Researcher: A loop tryptophan sits among phenylalanines at this site on a PAAR domain-containing protein from Yersiniaceae.

The target is: MAMGYFLRVGDKTTCGGEILSGDPTFTWNGVPTARDGDAVSCGKHSGRYQICGGIQDIWDEGKMLAGTLDSISSCPCRATFINSIFDSSGKIKRCIRLESSGNQ

The starting 77-residue minibinder is: QSKLELIVKKAKKFLIELAEVSEDEISDEDIEKAAKEVLEKNPDLNERSKIVKTMGKVLNLLGGNYNIPAYNAFMQQ

Backbone model:
Amino acid sequence: MAMGYFLRVGDKTTCGGEILSGDPTFTWNGVPTARDGDAVSCGKHSGRYQICGGIQDIWDEGKMLAGTLDSISSCPCRATFINSIFDSSGKIKRCIRLESSGNQ
Amino acid sequence: QSKLELIVKKAKKFLIELAEVSEDEISDEDIEKAAKEVLEKNPDLNERSKIVKTMGKVLNLLGGNYNIPAYNAFMQQ
């Protein structure tokens, strides 16, 4: 079964574009969430495109939240999105500092 | 209030089990405060959306980079 993830401003598309706008009043780890209709760029074509489609039954300010299984870009590539929510920037296996101890 | 209690219970479950927040890092009071705010500002929002927004508010309150569960988890209940 495929897993769906929420999307945020800055998340990339499969064509090298990225999400440009979202809801600044609803964030995931401080980054605005993206919704159906929010702006997205394309990595292969100039111009500003839109997120098309959202997660059924999950709403924010009158728009469905965007999701990796439910959203595509309106760009000519018809790209899908790559989530960063499970990106552990800050929690990735921290190399706990500890290298100072040199464990085996 | 039974609506509030349900939202708090489900949001807490998702925070601990799926976002992997330690029970030490969050109190029921913090979750309840977030849920009350969501309920007040979003009276017509459906239950699932209220739970998702409550969880997001609590995660932002913690200020860390926590994993956000796949939205499949919210669709199965």
């Amino acid at each position: 079964m495929a897993m769906g993830y929420f999307l945020r401003v800055g998340d990339k598309t499969t064509c090298g574009g990225e999400i440009l706008s979202g809801d600044p009043t609803f964030t995931w780890n401080g980054v605005p969430t993206a919704r159906d209709g929010d702006a997205v760029s394309c990595g292969k074509h100039s111009g500003r495109y839109q997120i098309c489609g959202g997660i059924q039954d999950i709403w924010d300010e009158g728009k469905m939240l965007a999701g990796t299984l439910d959203s595509i870009s309106s760009c000519p590539c018809r790209a899908t999105f790559i989530n960063s929510i499970f990106d552990s920037s800050g929690k990735i296996k921290r190399c706990i500092r500890l290298e100072s101890s040199g464990n085996q | 209030q039974s609506k509030l209690e349900l939202i708090v219970k489900k949001a807490k479950k998702f925070l601990i089990e799926l976002a992997e927040v330690s029970e030490d890092e969050i109190s029921d009071e913090d979750i309840e405060k977030a849920a009350k705010e969501v309920l007040e500002k979003n009276p017509d929002l459906n239950e699932r959306s209220k739970i998702v927004k409550t969880m997001g508010k609590v995660l932002n309150l913690l200020g860390g980079n926590y994993n956000i569960p796949a939205y499949n988890a919210f669709m199965q209940q």

Modeller: Every structure and outcome here is computed, and none is measured.

Researcher: Binder loop residue I68 rests against the target's F6, W28 and I85. Does I68P at least match the starting design?

Modeller: Yes, it is predicted to surpass it, and becomes the running best. Proline keeps those contacts, and binder N67 gains a hydrogen bond to target N29. The ring may stiffen the loop in a suitable shape.

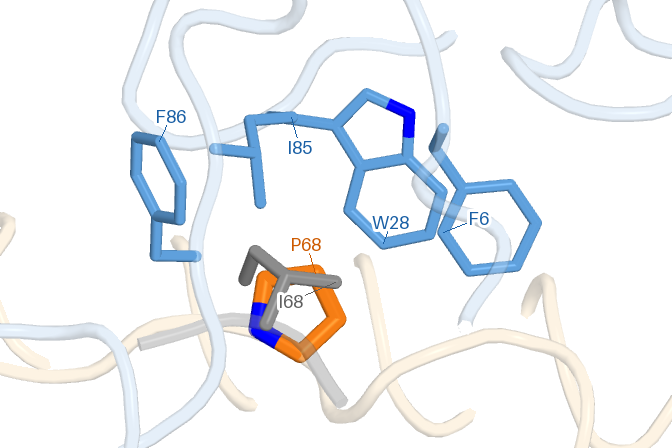
I68P beside target F6, W28 and I85, with the old side chain gray, the new orange and target residues blue. Throughout, dashed lines are the polar contacts of just the one model drawn; the description keeps to bonds found in a majority of the models.

Researcher: Binder N60, in helix 3, hydrogen-bonds to target T27 and N29. Should I worry about N60D?

Modeller: No, predicted binding is about the same, so N60 stays. Aspartate bonds to T27 and the backbone of target N29 and G30, apparently filling the same role.

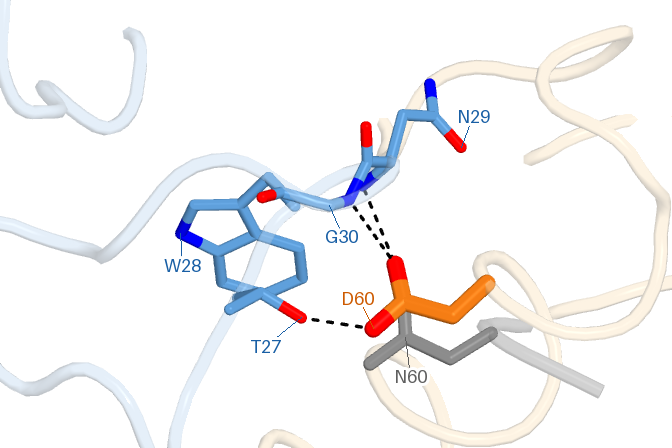
N60D beside target T27, N29 and G30.

Researcher: Binder N72, in helix 4, touches target M3 and hydrogen-bonds to the backbone of A2 and G4. Characterise N72Y.

Modeller: Greatly impaired binding is predicted. Tyrosine still touches M3, but the hydrogen bonds disappear and the pose shifts. A bulky ring probably cannot replace the amide against this backbone.

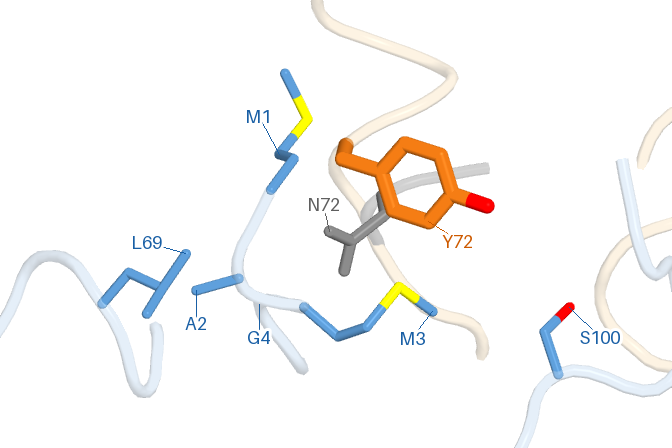
N72Y beside target A2, M3 and G4.

Researcher: Binder loop residue E20 grazes target S88. Does E20D tighten or loosen binding?

Modeller: Seemingly neither, as modelled, so E20 stays. Aspartate forms a salt bridge with target K91, perhaps too peripheral to matter.

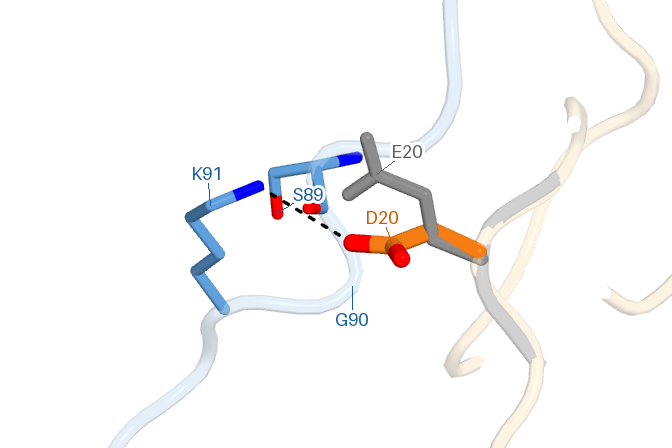
E20D near target K91, with the old binder laid onto the new pose.

Researcher: Binder P68 contacts target F6, W28 and I85. True or false: P68K would favor binding.

Modeller: False; it is predicted to disfavor it. Lysine bonds to the F6 backbone and touches target W28, I85 and F86, but the pose shifts. Its charge lies near target R8, which probably repels it.

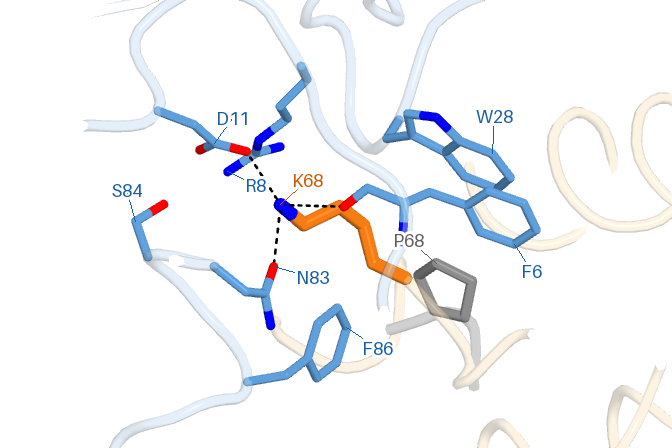
P68K near target F6, R8 and W28, with the old binder laid onto the new pose.

Researcher: Binder G56, in helix 3, skims target F26, T27 and W28. Is G56F at least as good as the running best?

Modeller: No, it is predicted to fall short. The ring meets target F6, F26 and W28, but binder V52 and M55 lose W28. Glycine may leave the room that tryptophan needs.

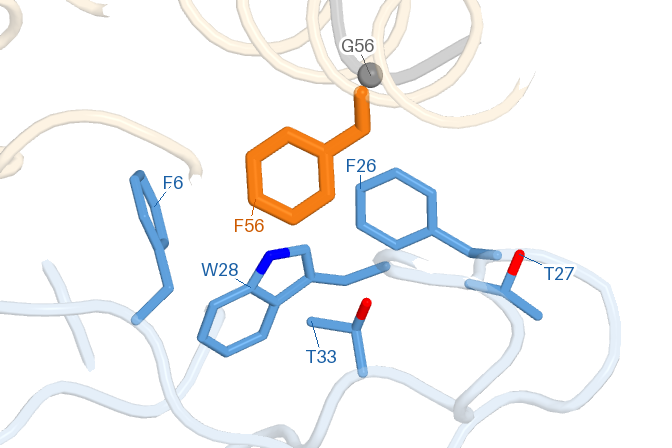
G56F beside target F6, F26 and W28.

Researcher: Binder S49, in helix 3, hydrogen-bonds to the backbone of target D57 and W59. Is S49E cause for concern?

Modeller: Yes, binding is predicted to worsen sharply. Glutamate keeps the W59 bond and touches target I58, but drops the D57 bond, while binder L45 loses W59. It is probably too long for this close approach.

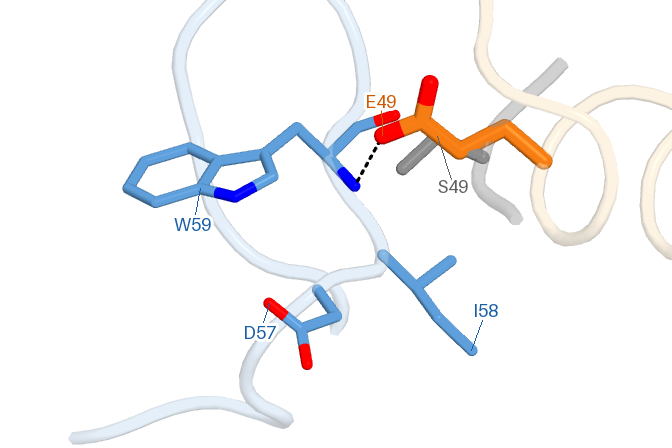
S49E beside target D57, I58 and W59.

Researcher: Binder loop residue L45 leans on target W59. Characterise L45A.

Modeller: Impaired binding is expected. Alanine makes no lasting target contact, presumably being too short to reach the indole ring.

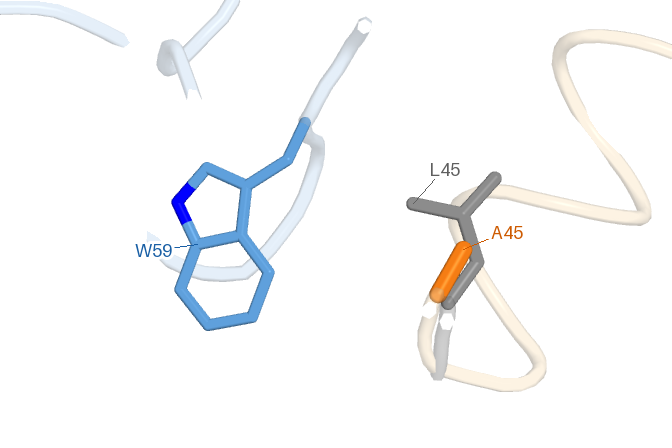
L45A beside target W59.

Researcher: Binder F74, in helix 4, lies against target F6. With F74M, is binding tightened or loosened?

Modeller: Tightened, by the look of the prediction, so this substitution joins I68P in the running best. Methionine still meets F6. Binder N46 regains a hydrogen bond to target D57, while binder V52 loses F6. A flexible chain may fit better, though the contacts don't clearly explain the gain.

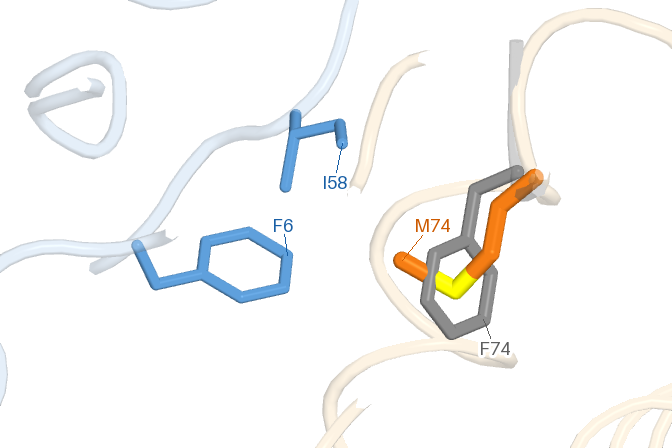
F74M beside target F6 and I58.

Researcher: Binder loop residue A70 touches target M3 and Y5. True or false: A70P would favor binding.

Modeller: False; predicted binding is essentially unaffected, and A70 stays. Proline touches the same residues, suggesting that either small side chain serves.

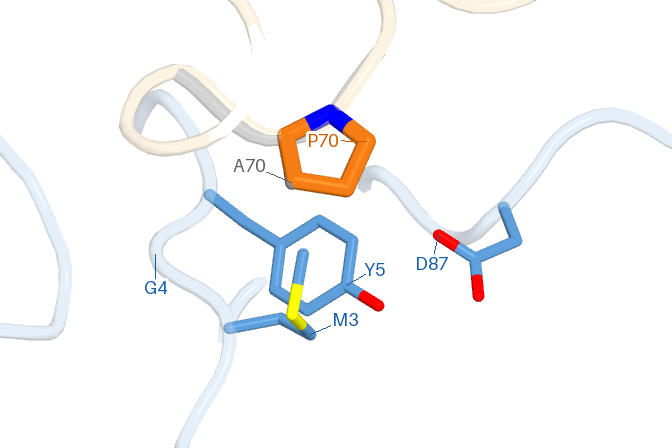
A70P beside target M3 and Y5.

Researcher: Binder loop residue N42 has no persistent target contact. Does N42Y match or beat the running best?

Modeller: No, it falls short in the prediction. Tyrosine only brushes target T25 and E61. Contacts rearrange elsewhere, with binder M55 losing target W28 and binder N67 its bond to target N29, so the cost may be indirect.

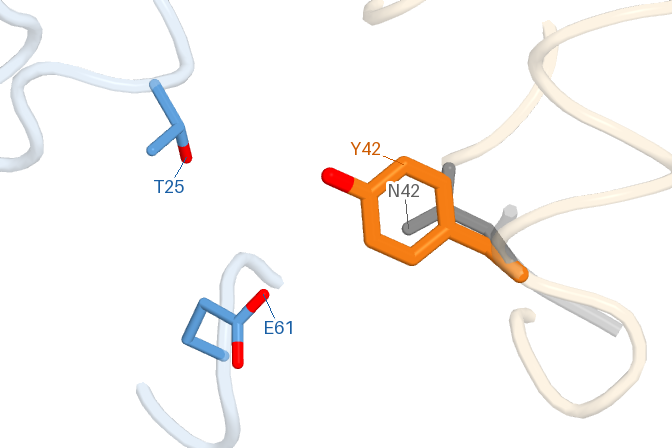
N42Y beside target T25 and E61.

Researcher: Binder K53, in helix 3, lies along target F26 and forms a salt bridge with target D60. Should K53V worry me?

Modeller: Yes, predicted binding is far worse. Valine keeps F26 but loses D60, which suggests that lysine's reach and charge matter here.

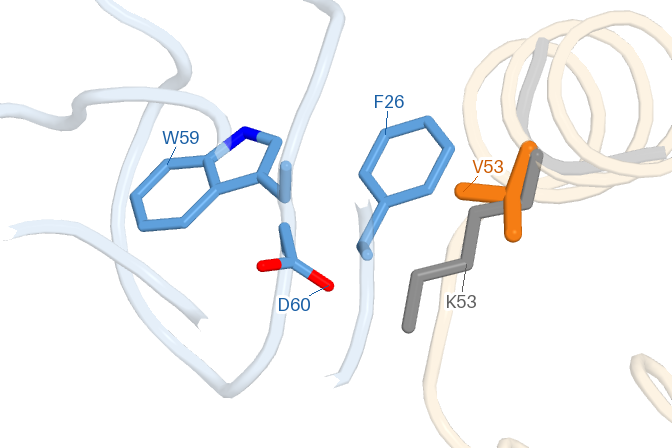
K53V beside target F26 and D60.

Researcher: Binder V52, in helix 3, nestles against target W28 and I58. Characterise V52L.

Modeller: Impaired binding, as modelled. Leucine adds target F6 and F26, but binder M55 loses W28 and binder K53 packs less against target D60. The extra bulk probably displaces its neighbours.

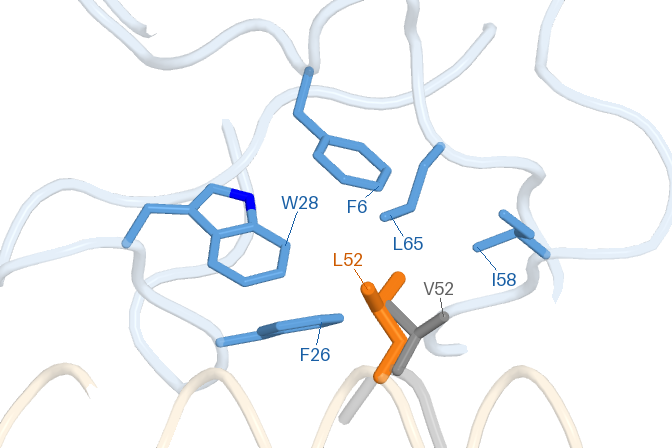
V52L beside target F6, F26, W28 and I58.

Researcher: This round returns to binder P68, against target F6, W28 and I85. Does P68F tighten or loosen binding?

Modeller: It loosens it greatly, by prediction. Phenylalanine keeps F6 and W28 but loses I85, and binder Y66 loses its backbone bond to target N29. As with lysine, a larger residue seems to disturb a loop that compact proline suits.

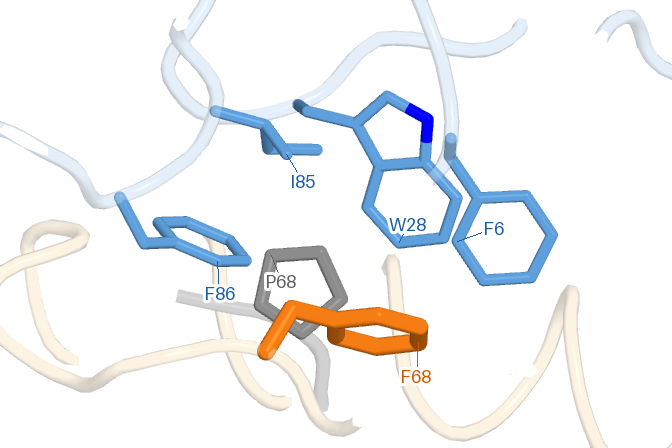
P68F beside target F6, W28 and I85.

Researcher: Binder N72 bonds to the backbone of target A2 and G4 and touches M3. True or false: N72W would favor binding.

Modeller: False; it is predicted to disfavor it strongly. Only the M3 contact survives, as with tyrosine, again suggesting that the amide's hydrogen bonds matter.

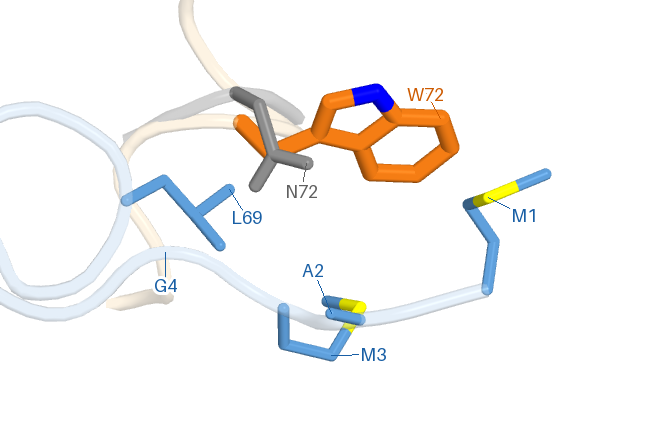
N72W beside target A2, M3 and G4.

Researcher: Binder L59, in helix 3, only just reaches target W28 and N29. Does L59V clear the bar set by the running best?

Modeller: No, it is predicted to fall far short. Valine settles against W28, but binder V52, N67 and P68 lose contacts with target W28, N29 and I85 respectively. Branching near the backbone may unsettle the helix and its surroundings.

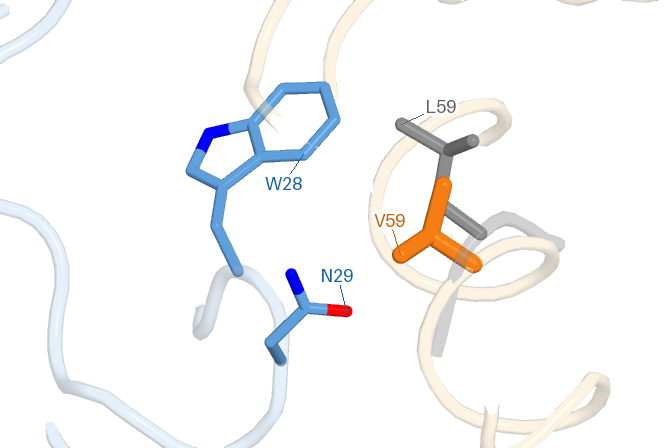
L59V beside target W28 and N29.

Researcher: Binder M75, in helix 4, rests on target I58. Should I worry about M75F?

Modeller: No, it seems to leave predicted binding alone, and M75 stays. Phenylalanine also covers I58, so either hydrophobic residue may serve. Binder R48 loses its salt bridge with target D57, perhaps offset by new packing elsewhere.

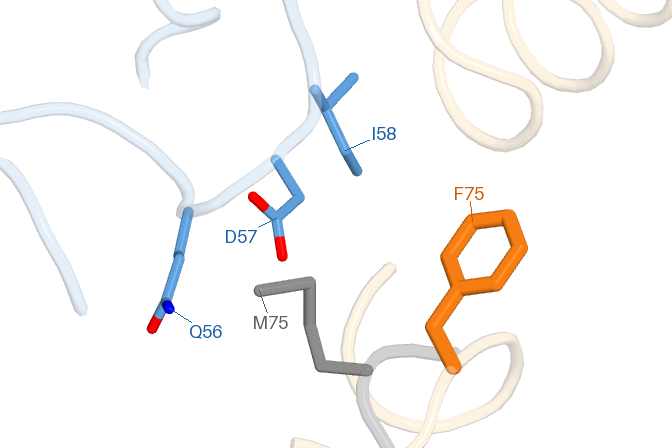
M75F beside target Q56, D57 and I58.

Researcher: Which design is best overall?

Modeller: I68P+F74M, which is predicted to bind far better than the start, with a confidently modelled interface.

Its sequence is: QSKLELIVKKAKKFLIELAEVSEDEISDEDIEKAAKEVLEKNPDLNERSKIVKTMGKVLNLLGGNYNPPAYNAMMQQ

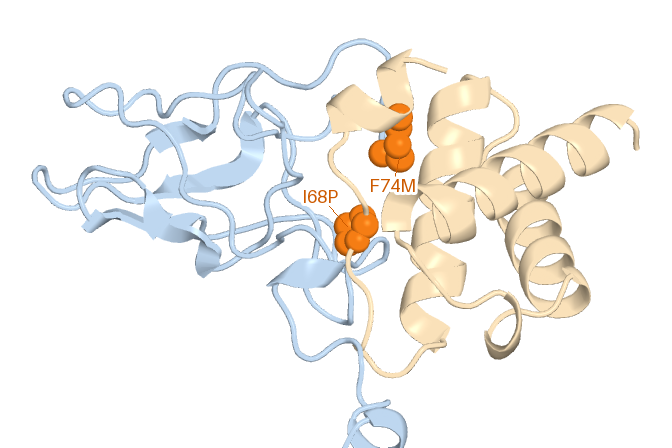
The final complex, with the target pale blue, the binder pale orange and the I68P+F74M side chains as orange spheres.

Researcher: What does this target want from a binder?

Modeller: The predictions favor a close hydrophobic fit around target F6 and W28, with binder proline at 68, methionine at 74, valine at 52, glycine at 56 and leucine at 59. Binder L45 supplies the reach to cover target W59.

They also favor specific polar partners for the target's loops: binder S49 and N72 for backbone hydrogen bonds, and binder K53 for target D60. Binder Y71 makes extensive modelled contacts, including target G4, F6 and D70, though no round tests it. Binder positions 20, 60, 70 and 75 tolerate the substitutions tried.

The predictions argue against extra bulk at binder 49, 52 and 56, aromatic rings at 42, 68 and 72, positive charge near target R8, and shorter side chains at binder 45, 53 and 59. Around target W28, a new contact often comes at a neighbour's expense.